# Mutations in a minibinder against a bacterial IS630 family transposase

The target is a bacterial IS630 family transposase.

Target sequence: MPAAGALAPRAARPDAGRTGRASPDRWPPGGEHAYPVPGAAAPGAAAKKKTVHASERDTAQVRQARRQYWQGIARHAPARLKFVDESGVNIAMTRRYGRARRGQRVHDAVPKNWGRNVTVLGSLSCQGLEAVMTIEGATDGAVFFAYVSQVLAPTLKPGDVVVMDNLGAHKVDGIRSAIEARGAALMYLPPYSPDYSPIEPCWSKLKTYLRAIKARTLEALDQALAHVIDTVTASDAKEWFKHCGYAFH

Starting binder: MDADRRRDDRRFRFRVYLKFPGGLIRFELDVDFKKLKVVDVSDELKKPVKEVFKRLRRLLRFLRRDRDRRR

All structures and binding effects here come from computation, not measurement.

1. The binder receives Phe14Glu and Arg70Lys. Phe14, on its first strand, lies against target Met133 and Ile135, while Arg70, on its second helix, forms a salt bridge with target Asp140. Predicted affinity decreases. The mutant cannot be placed reliably, but a carboxylate beside two hydrophobic side chains is a plausible liability.

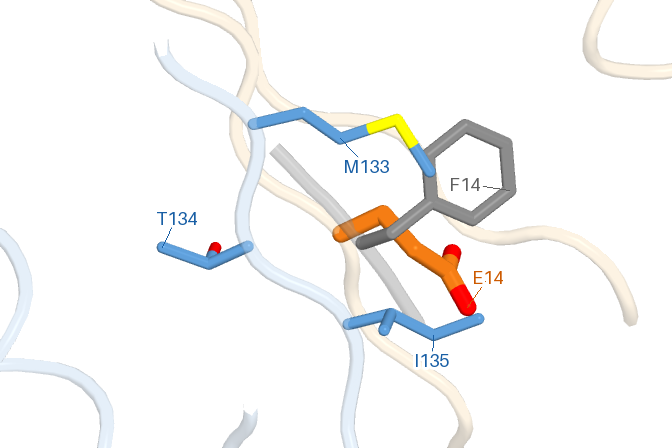
Phe14Glu, with the old side chain in gray, the new one in orange, and target Met133, Thr134 and Ile135 in blue. These views use one predicted model apiece and draw its polar contacts as dashes; a bond that most other predictions lack is treated as absent in the text.

2. Tyr17Leu and Arg55Ile are made in the starting design. First-strand Tyr17 pairs its backbone with target Val132, touches target Leu225 and Ile229, and hydrogen-bonds to target Asp222. Second-helix Arg55 rests on target Pro154, near target Arg182. This mutant is a poorer predicted binder. Its placement is uncertain, so the missing tyrosine ring and hydroxyl are only a possible cause.

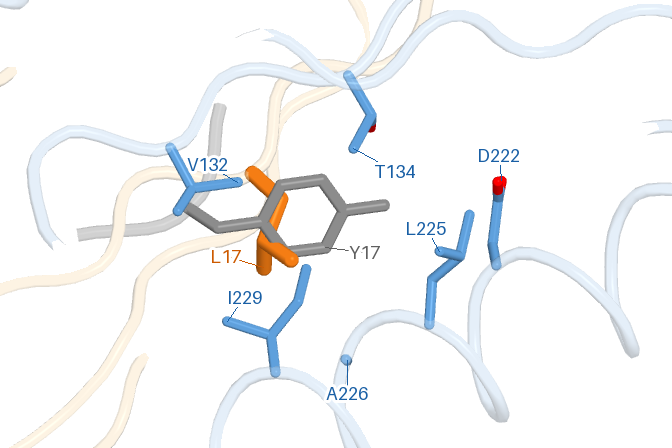
Tyr17Leu with target Val132, Asp222, Leu225 and Ile229.

3. The starting design takes Phe14Met and Lys19Glu, both on the first strand. Phe14 touches target Met133 and Ile135; Lys19 meets target Glu130 and Ile229 and forms a salt bridge with target Asp230. Predicted affinity decreases. No dependable model of the complex emerges, though the two target acids may repel Glu19.

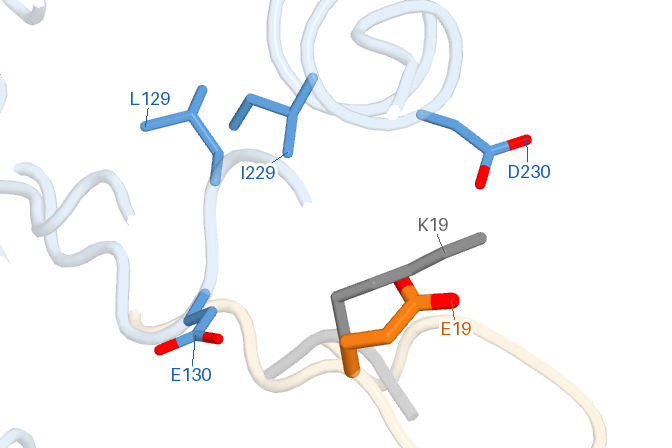
Lys19Glu with target Glu130, Ile229 and Asp230.

4. Arg55Tyr and Leu63Phe alter the second helix. Arg55 sits on target Pro154 near the like charge of target Arg182, and Leu63 only grazes target Ala146. Predicted affinity increases, making this the best design so far. Tyr55 lies against target Gln150 and Pro154 and hydrogen-bonds to Arg182, while Phe63 reaches target Met133, Ile135 and Val143. Relieved repulsion and fuller hydrophobic packing could both contribute.

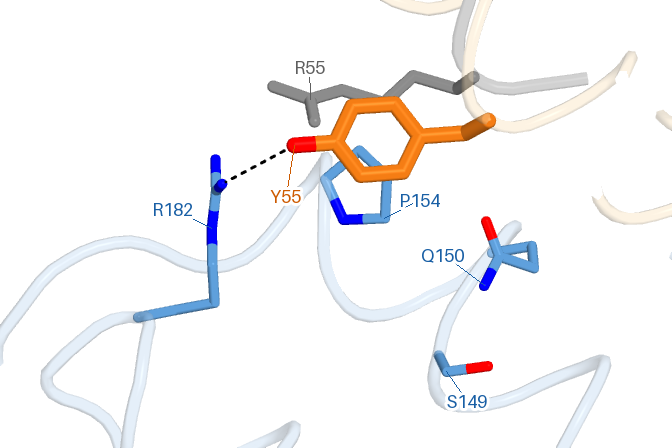
Arg55Tyr with target Gln150, Pro154 and Arg182.

5. Arg10Glu is paired with Phe14Val. First-helix Arg10 has no lasting target contact, and Phe14 now touches only target Met133. The mutant is a better predicted binder, and both mutations are kept. Val14 retains that contact, Glu10 makes none, and binder Arg69 gains a salt bridge with target Asp140. Contacts at the mutated positions do not explain the gain.

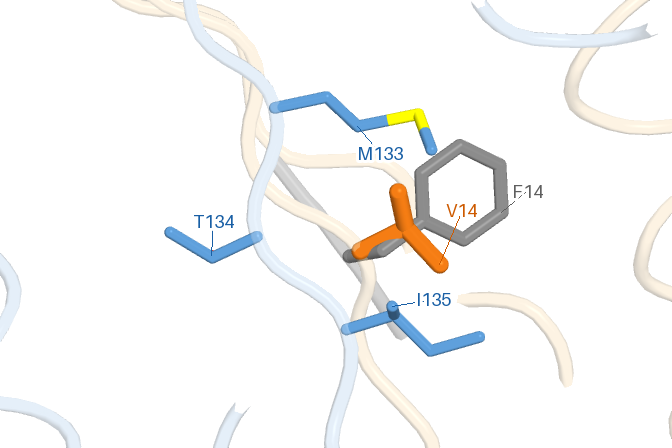
Phe14Val with target Met133, Thr134 and Ile135.

6. Next come Arg6Met and Tyr55Phe. First-helix Arg6 has no stable target partner, whereas Tyr55 engages target Gln150, Pro154 and Arg182. Predicted affinity decreases sharply. Phe55 preserves the packing but cannot hydrogen-bond to Arg182, and the salt bridge from binder Arg69 disappears. The hydroxyl may matter, although Arg6Met cannot be excluded.

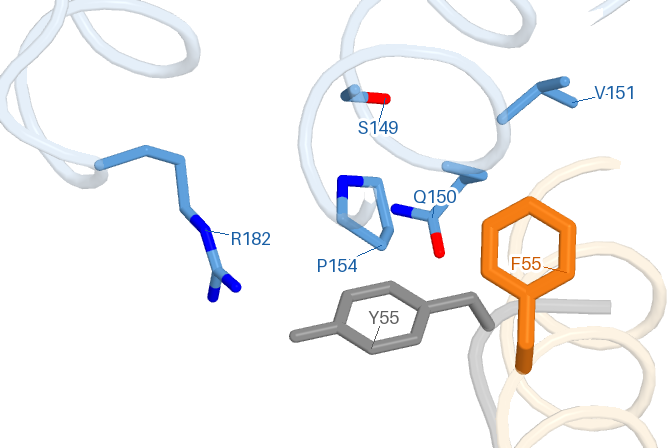
Tyr55Phe with target Gln150, Pro154 and Arg182.

7. Val52Lys and Asp66Arg add positive charge to the second helix. Val52 makes no consistent contact, and Asp66 sits near target Asp140. Predicted affinity increases, and both mutations carry forward. The binder shifts, with Arg66 forming a salt bridge to Asp140 and touching target Val143, while Lys52 brushes target Pro154. Turning repulsion into attraction is a likely contributor, though neither mutation is tested alone.

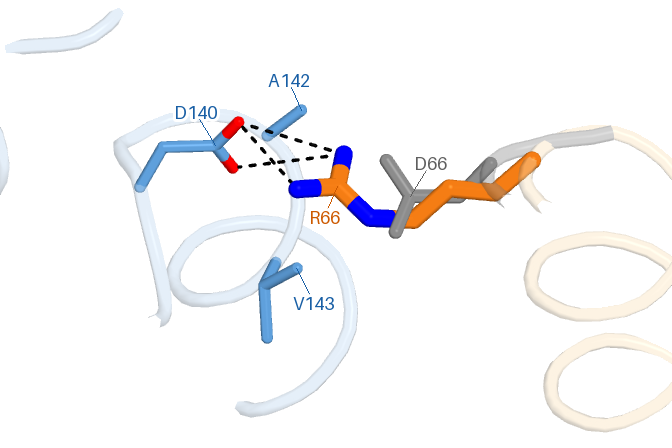
Asp66Arg with target Asp140, Ala142 and Val143.

8. This mutant combines Pro21Gly and Phe62Met. Pro21 occupies a loop without persistent target contact; second-helix Phe62 covers target Ala142, Val143 and Ala146. It is a much poorer predicted binder. The binder moves, and Met62 meets target Phe145, Ala146 and Gln150. A flat ring may cover the small side chains better, and glycine may also loosen the loop.

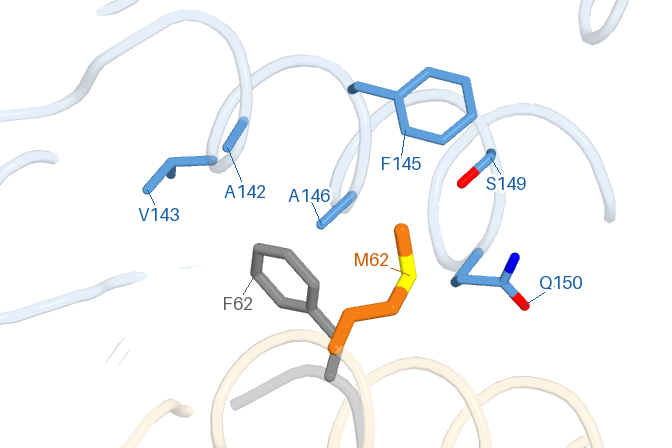
Phe62Met with target Ala142, Val143, Phe145, Ala146 and Gln150.

9. Leu24Ala accompanies Arg58Trp. Second-strand Leu24 nestles against target Leu129, Glu130 and Ile229, and second-helix Arg58 leans on target Gln150. A large decrease in predicted affinity follows. In the shifted complex, Ala24 loses hold of the target, while Trp58 touches target Ala146 and Gln150. Either the lost leucine packing or the bulky indole could be responsible.

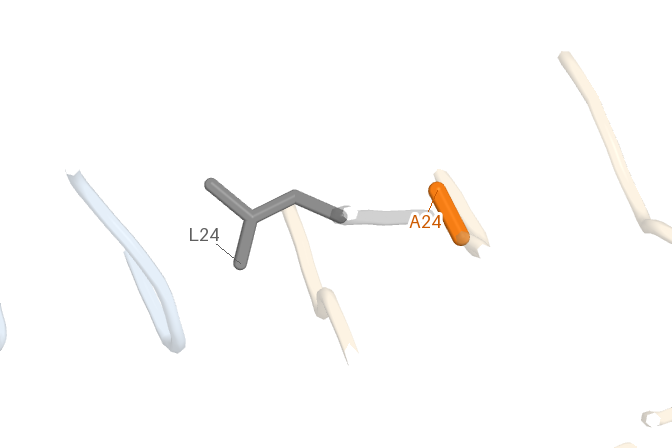
Leu24Ala, with the earlier binder superimposed on the new pose and no target residue near enough to draw.

10. Arg58Ser alone shortens the side chain resting on target Gln150. Predicted affinity decreases steeply. Ser58 scarcely reaches Gln150, and binder Leu24 loses target Glu130. New contacts elsewhere, including a salt bridge from binder Lys19 to target Asp230, do not compensate, suggesting that arginine's reach or charge matters here.

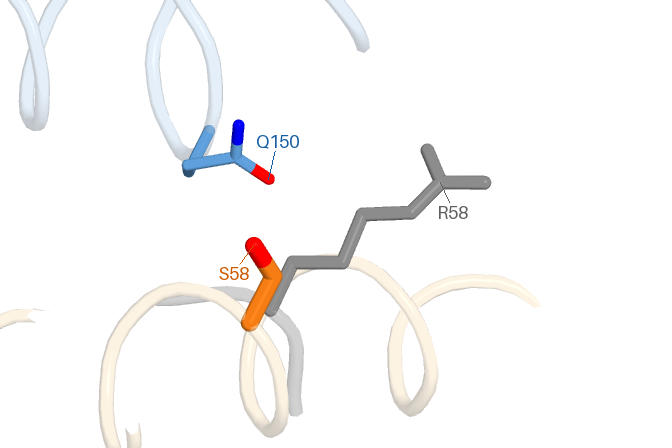
Arg58Ser with target Gln150.

11. Tyr55Asp and Arg66Ile are tried together. In the best design so far, Tyr55 lies against target Gln150 and Pro154, and Arg66 engages target Asp140 and Val143. The result is a far poorer predicted binder. The pose shifts, Asp55 only skims the tyrosine's partners, and Ile66 touches target Ala142 and Val143 without a salt bridge. Lost ring packing and lost charge pairing probably share the cost.

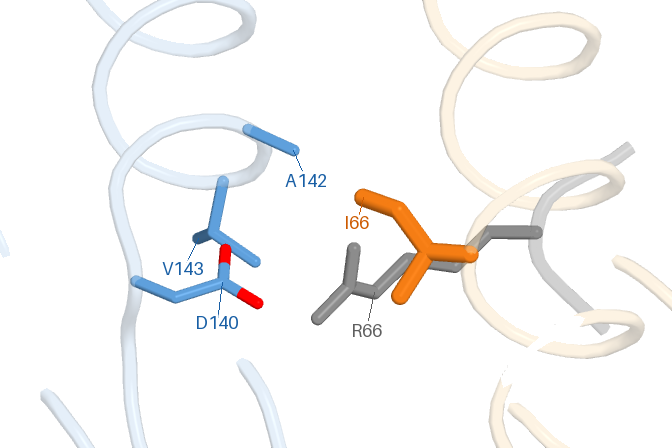
Arg66Ile with target Asp140, Ala142 and Val143.

12. Tyr55Leu and Arg58Val replace two helix residues that touch target Gln150, with Tyr55 also meeting target Pro154. Predicted affinity decreases greatly. The binder docks differently, and neither new side chain keeps a target contact. Shorter aliphatic groups seem unable to anchor this part of the helix.

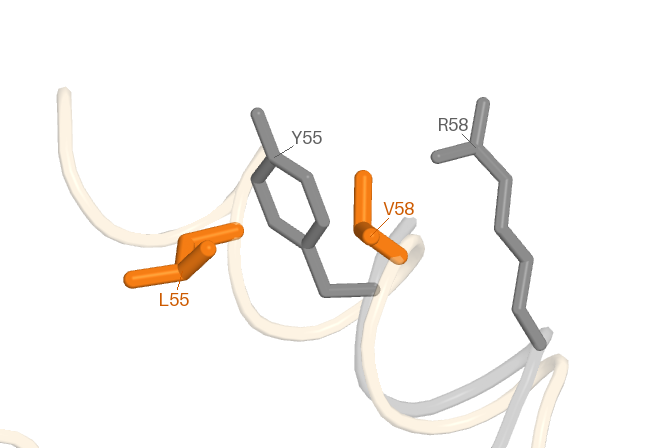
Tyr55Leu and Arg58Val, with the earlier binder overlaid on the new pose and no target residue within drawing range.

13. Arg11Ala comes with Tyr55Trp. Loop residue Arg11 has no regular target partner, while Tyr55 contacts target Gln150 and Pro154. This mutant is a much poorer predicted binder. Trp55 keeps both contacts, so they do not explain the loss. The larger ring may fit less well, as binder Tyr17 and Leu24 change contacts, or losing Arg11 may matter.

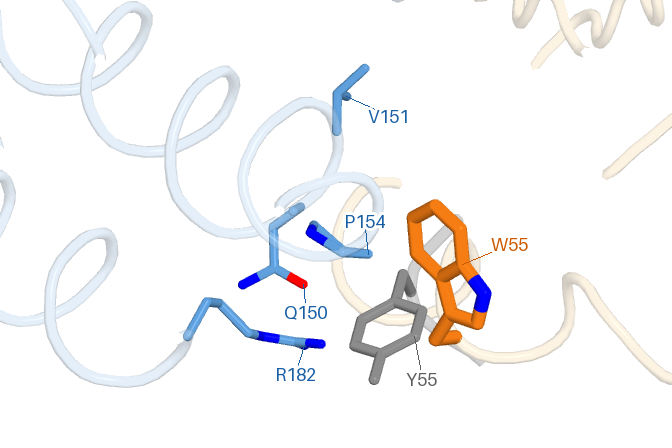
Tyr55Trp with target Gln150, Val151, Pro154 and Arg182.

14. Arg15Phe is a single mutation on the first strand. Arg15 pairs its backbone with target Thr134 and both touches and forms a salt bridge with target Asp222. Predicted affinity increases, and the mutation is kept. Phe15 retains the backbone bond and packing while giving up the salt bridge. No new contact explains the gain, but phenylalanine may favor the strand conformation.

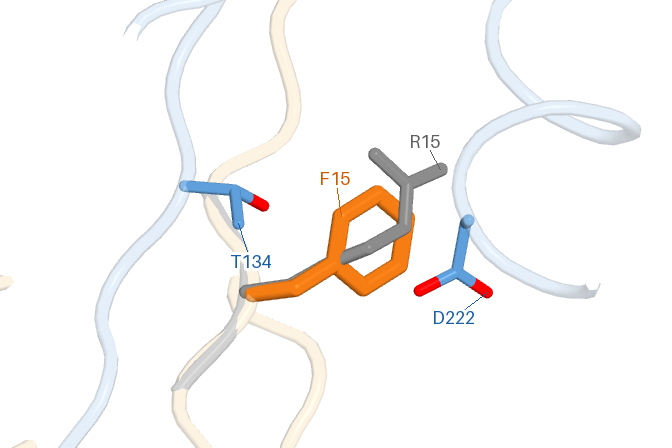
Arg15Phe with target Thr134 and Asp222.

15. Pro21Gly is made alone, at the loop position lacking stable target contact. Predicted affinity decreases. Gly21 makes no lasting contact either, but nearby binder Leu24 loses target Glu130. Proline's rigidity may help position the second strand, so its removal could also account for some of the loss in mutant 8.

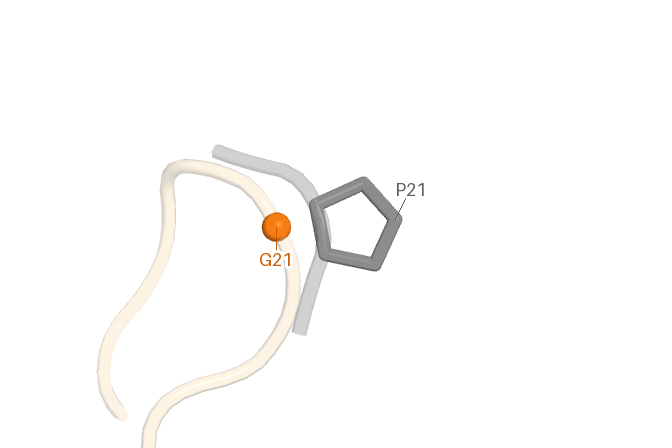
Pro21Gly, with no target residue close enough to show.

Mutant 14 is the best overall and a far better predicted binder than the starting design. It carries Arg10Glu, Phe14Val, Arg15Phe, Val52Lys, Arg55Tyr, Leu63Phe and Asp66Arg.

Final binder: MDADRRRDDERFRVFVYLKFPGGLIRFELDVDFKKLKVVDVSDELKKPVKEKFKYLRRLLRFFRRRRDRRR

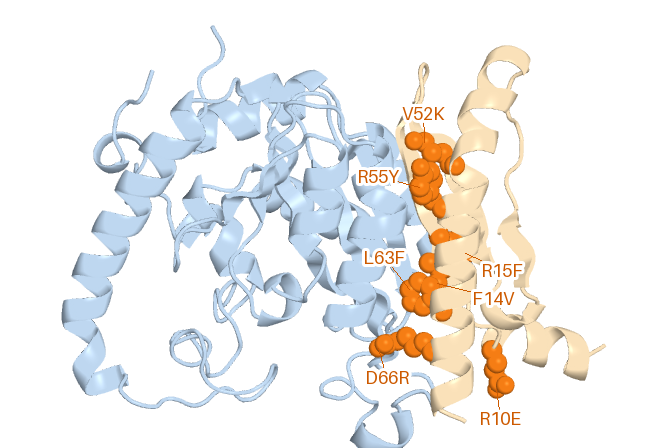
The final complex, with the target in pale blue, the binder in pale orange, and side chains that differ from the start as orange spheres.

The predictions favor a binder strand whose positions 15, 17 and 19 pair backbones with target Thr134, Val132 and Glu130. Phenylalanine is preferred over arginine at 15. Binder Val14 and Val16 supply hydrophobic contact with target Met133, while binder Tyr17 and Leu24 reach target Ile229.

On the binder's second helix, they favor aromatic rings at 62 and 63 over the hydrophobic patch around target Val143, tyrosine at 55 by target Pro154 and Arg182, arginine at 58 against target Gln150, and a positive charge at 66 facing target Asp140. They disfavor serine at 58 and glycine at 21. Paired mutations also suggest, less firmly, avoiding acids at 14, 19 and 66, replacements for Tyr55, and smaller side chains at 17 and 24.